# Mutating a helical minibinder against a DUF3291 protein

The target was a DUF3291 domain-containing protein from Acidobacteriota, possibly a single domain of it.

Target sequence: MDTPWIKFATPDTNREYFALLSFLPLKKYRAIPAFLKFSFQIQKQLGATPGIIGYSLRAKILSRNFWTLSAWTDEKQLMDFVARIPHGQAMKAMMPHMGQTKFTKWNVLGSNLPLRWDETMERSKKGEPS

The site was largely helical, with hydrophobic target residues Y29, P33, L36, F40, I61 and L62 alongside basic K28, R30 and K37. A 73-residue minibinder met it with three helices.

Starting binder: DDEEIIKEMSNEELITALKDLAEAMYIMMILYEENKDDGDGDDDIAKMIEAIMEQLMRLFELIMKVLRERLSS

Nothing was measured in the lab; all structures and outcomes were computed predictions. Each variant was built on the best design so far, the baseline, and its mutations were kept only if it ranked higher.

## 1. D20->G, A24->V

In binder helix 2, D20 touched target K28 and Y29 and hydrogen-bonded to the backbone of Y29 and R30, while A24 lay against target Y29. The variant ranked lower. G20 lost those bonds, and V24 reached target I32 and P33 as well as Y29. Either the missing bonds or crowding by valine could have been responsible.

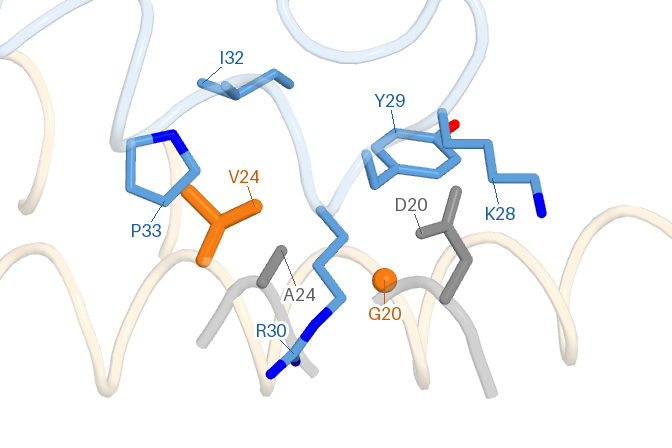
A24->V and D20->G, with old side chains gray, new ones orange, and target K28, Y29, R30, I32 and P33 blue. The close-ups each come from a single predicted structure, whose polar contacts are dashed; the text goes by what most predictions agree on, which may be fewer bonds.

## 2. D2->W, Q55->R

Binder D2 grazed target L62, and Q55 rested on target I61. Predicted affinity was about the same. W2 covered target L62 and S63, and R55 stayed on target I61, suggesting that extra bulk here added little.

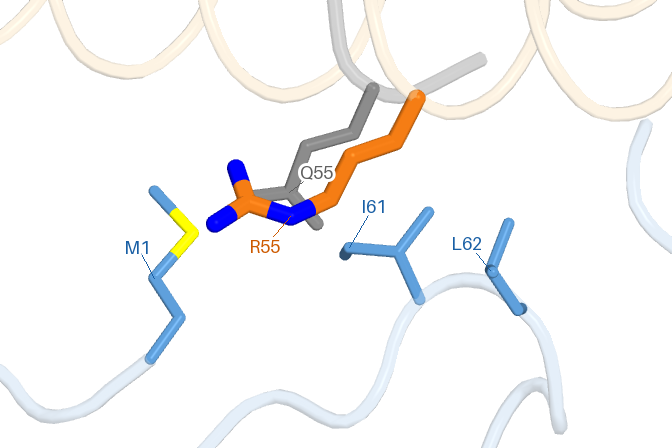
Q55->R beside target M1, I61 and L62.

## 3. L21->F, M28->L

In helix 2, L21 contacted target Y29, and M28 met target P33 and L36. The variant came out roughly level. The binder shifted, with F21 adding target I61 and L28 meeting target L36 and F40, while binder D20 lost its bond to target Y29. Gains and losses may have cancelled.

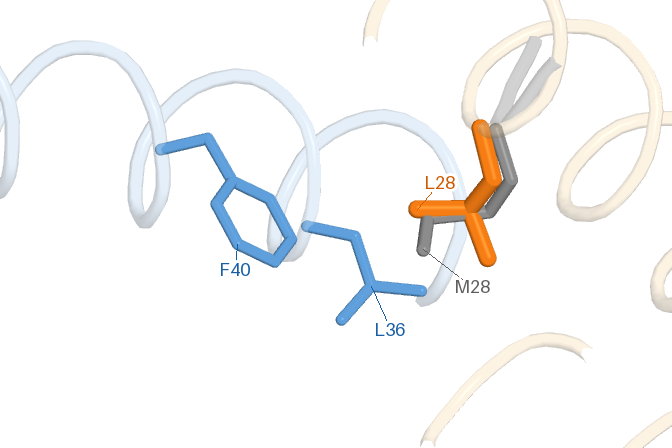
M28->L near target L36 and F40, with the old binder overlaid on the new pose.

## 4. I5->L, I45->Y

I5 in helix 1 touched target L62, and I45 in helix 3 touched target F40. The ranking hardly moved. Both replacements kept the same partners, although binder I49 lost target F40. Tyrosine's larger ring apparently found nothing extra to hold.

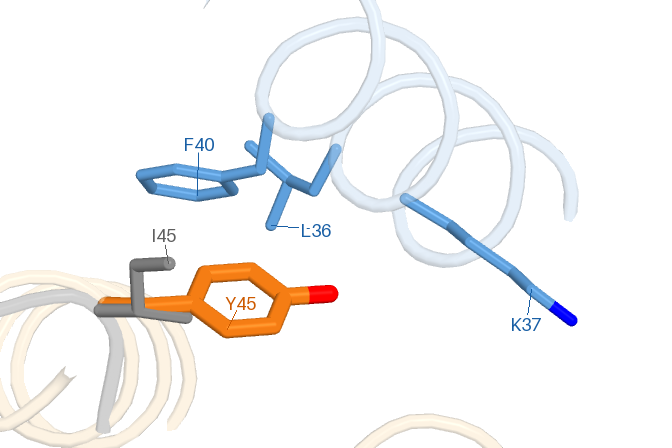
I45->Y beside target L36, K37 and F40.

## 5. D1->Y, L59->W

The binder's terminal D1 had no stable contact, while L59 in helix 3 sat against target Y29 and L62. Predicted affinity fell sharply. The binder could no longer be placed reliably. Tryptophan may have been too large for position 59, though its effect was not isolated.

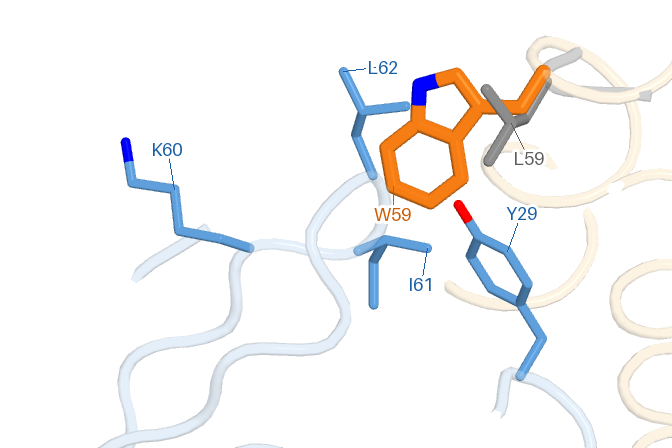
L59->W overlaid on the baseline pose, near target Y29, K60, I61 and L62.

## 6. E23->V, M48->V

E23 in helix 2 leaned on target R30, and M48 in helix 3 on target F40. The modelled interaction got weaker. V48 touched target M1, T3 and F40, but V23 had no lasting partner and binder D20 lost both backbone bonds. Removing an acid beside target R30 plausibly loosened that polar patch.

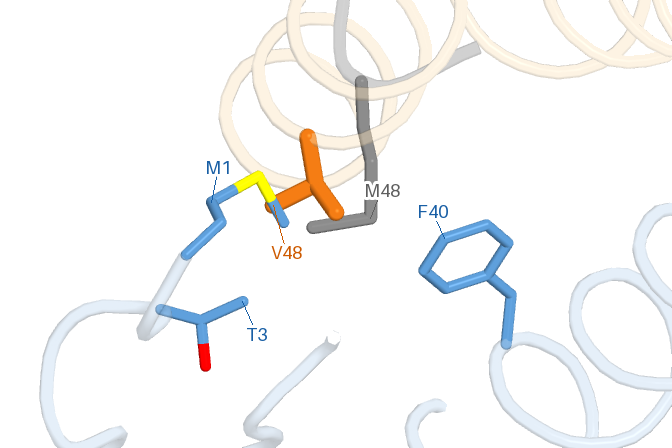
M48->V with target M1, T3 and F40.

## 7. I49->M, L59->V

In helix 3, I49 contacted target F40, and L59 contacted target Y29 and L62. This variant came out ahead in the prediction and became the baseline. M49 kept target F40, while V59 kept only target L62. A smaller side chain may have fitted better at 59, but the contacts did not explain the gain.

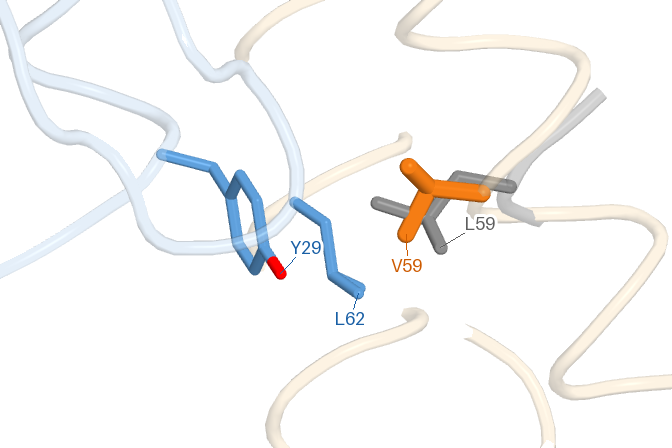
L59->V beside target Y29 and L62.

## 8. I45->L, A51->M, I52->F

Along helix 3, I45 touched target F40, A51 brushed target M1, and I52 met target M1, L36 and I61. Predicted affinity rose, and all three mutations were carried forward. L45 stayed on target F40, M51 settled against target M1, and F52 added target A59 to its predecessor's partners. The larger side chains probably filled this hydrophobic surface more completely, though no single mutation could be credited.

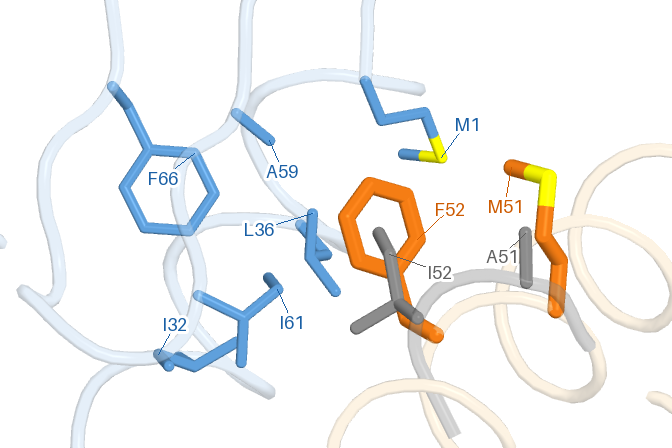
I52->F and A51->M among target M1, I32, L36, A59, I61 and F66.

## 9. T16->E, V59->N, K65->R

Binder T16 and K65 had no consistent partners, whereas V59 now touched target I61 and L62. The variant ranked below the baseline. E16 and R65 remained unengaged, and N59 retained only target L62. A polar amide likely suited these aliphatic neighbours less well than valine.

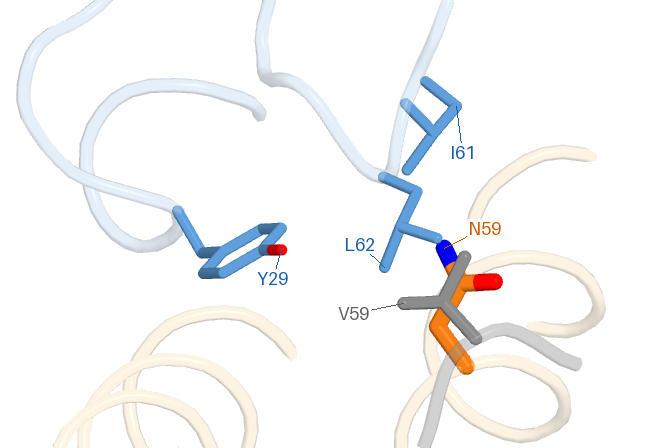
V59->N near target Y29, I61 and L62.

## 10. L45->W, M49->L

Binder L45 rested on target F40, and M49 by now only skimmed target K37. The modelled interaction got stronger, making this the baseline. W45 spanned target L36, K37 and F40, while L49 made no stable contact. The broad indole probably covered surface that isoleucine, leucine and tyrosine had missed, although binder L49 may also have helped.

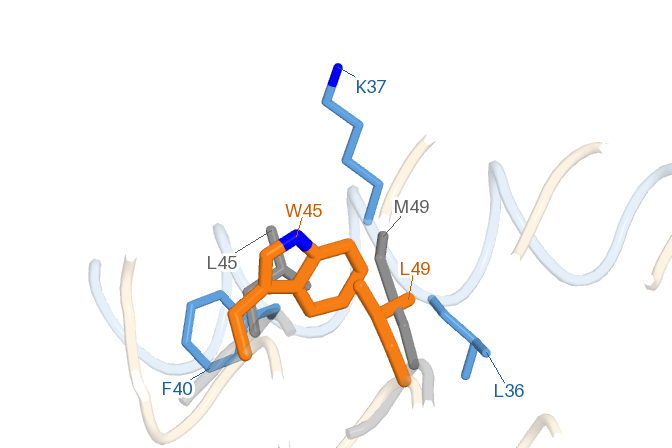
L45->W and M49->L beside target L36, K37 and F40.

## 11. D42->S, M48->I

D42, in the binder loop before helix 3, touched target F40 and formed a salt bridge with target K44. Binder M48 lay on target L36 and F40. Predicted affinity decreased. Neither replacement held a contact. Serine lacked the charge for a salt bridge, and branched isoleucine presumably fitted less well than long, flexible methionine.

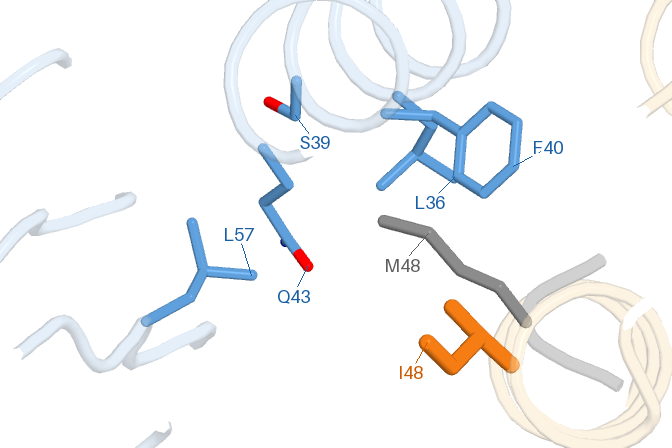
M48->I near target L36, S39, F40, Q43 and L57.

## 12. I6->E, E23->D

I6 in helix 1 contacted target L62, and E23 in helix 2 contacted target R30. The variant came out far behind in the prediction. D23 formed a salt bridge with target R30, but E6 left target L62, and binder D20 lost its bond to target Y29. The new ion pair apparently could not offset those losses.

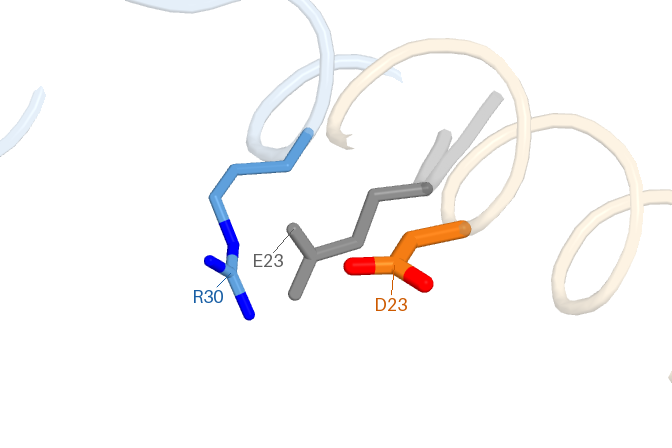
E23->D beside target R30.

## 13. I5->N, A24->Y

Binder I5 sat on target L62, and A24 on target Y29. The modelled interaction got much weaker. No dependable pose emerged, so new contacts could not be read. Tyrosine may have overfilled a close approach, as valine perhaps had in variant 1, and asparagine may have spoiled a hydrophobic contact.

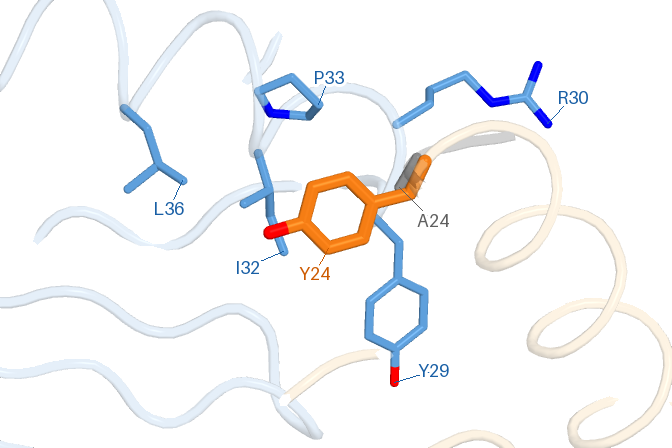
A24->Y overlaid on the baseline pose, near target Y29, R30, I32, P33 and L36.

## 14. I6->R, D44->G

Binder I6 touched target L62, and D44, early in helix 3, touched target F40. Predicted affinity fell steeply. Both contacts disappeared, as did the bond from binder D20 to target Y29. Together with variant 12, this suggested that neither charge suited position 6, though glycine could also have destabilized helix 3.

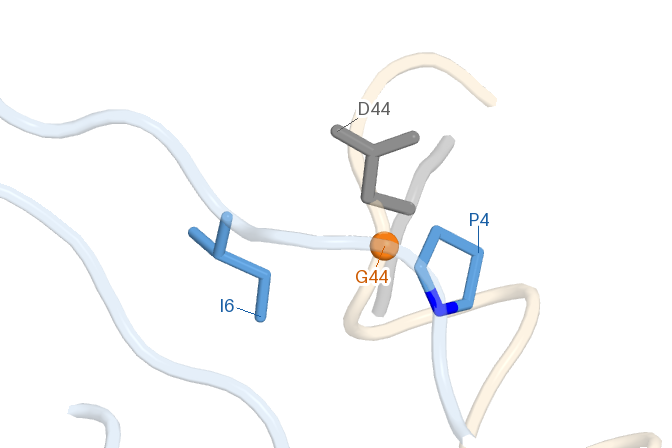
D44->G with target P4 and I6, the old binder overlaid on the new pose.

## 15. L21->A, I27->T

In helix 2, L21 met target Y29 and I27 met target P33. The variant ranked far lower. Both smaller residues kept their partners, but binder D20 lost both backbone bonds, and I5 slid from target L62 to S63. Reduced hydrophobic bulk may have changed how the helix was seated.

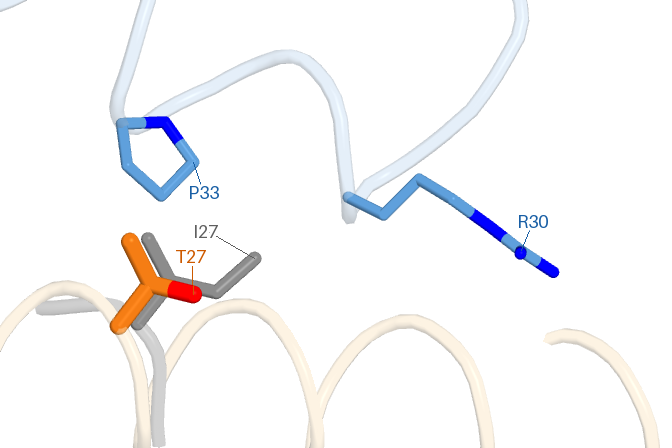
I27->T beside target R30 and P33.

## 16. W45->I, F52->I

Binder W45 covered target L36, K37 and F40, while F52 contacted target M1, L36, A59 and I61. Restoring the original isoleucines greatly decreased predicted affinity. I45 held only target F40, I52 fell short of target A59, and binder D42 and D44 lost their contacts. The two aromatics together seemed to supply packing and keep the nearby loop engaged.

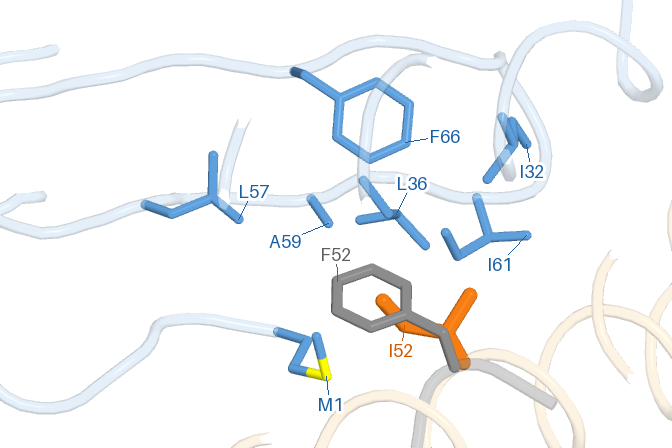
F52->I among target M1, I32, L36, L57, A59, I61 and F66.

## The best design and what the predictions favored

Variant 10 was the best design, ranking far above the start with a confidently predicted interface. Its net mutations, all in helix 3, were I45->W, I49->L, A51->M, I52->F and L59->V.

Final binder: DDEEIIKEMSNEELITALKDLAEAMYIMMILYEENKDDGDGDDDWAKMLEMFMEQLMRVFELIMKVLRERLSS

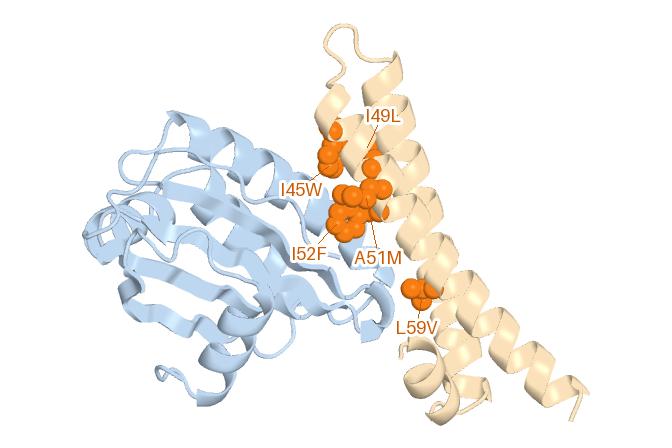
The final complex, with the target pale blue, the binder pale orange and side chains that differ from the start as orange spheres.

On binder helix 3, the predictions favored broad hydrophobic coverage: tryptophan at 45 over target L36, K37 and F40, phenylalanine at 52 reaching target A59, flexible methionines at 48 and 51, and a compact nonpolar residue at 59. Nearby, they favored keeping binder D42 paired with target K44, and D44 against target F40.

On helix 2, they favored aspartate at 20 for the backbone of target Y29 and R30, glutamate at 23, a small residue at 24, and substantial hydrophobic side chains at 21, 27 and 28. On helix 1, aliphatic residues at 5 and 6 suited target L62.

Because mutations always came in groups, the changes to avoid remained inferences. The predictions disfavored variants with bulky aromatics at binder positions 24 or 59, polar or charged residues at 5, 6 or 59, beta-branched residues at 48, smaller side chains at 21 and 27, or no acid at 20, 23, 42 or 44.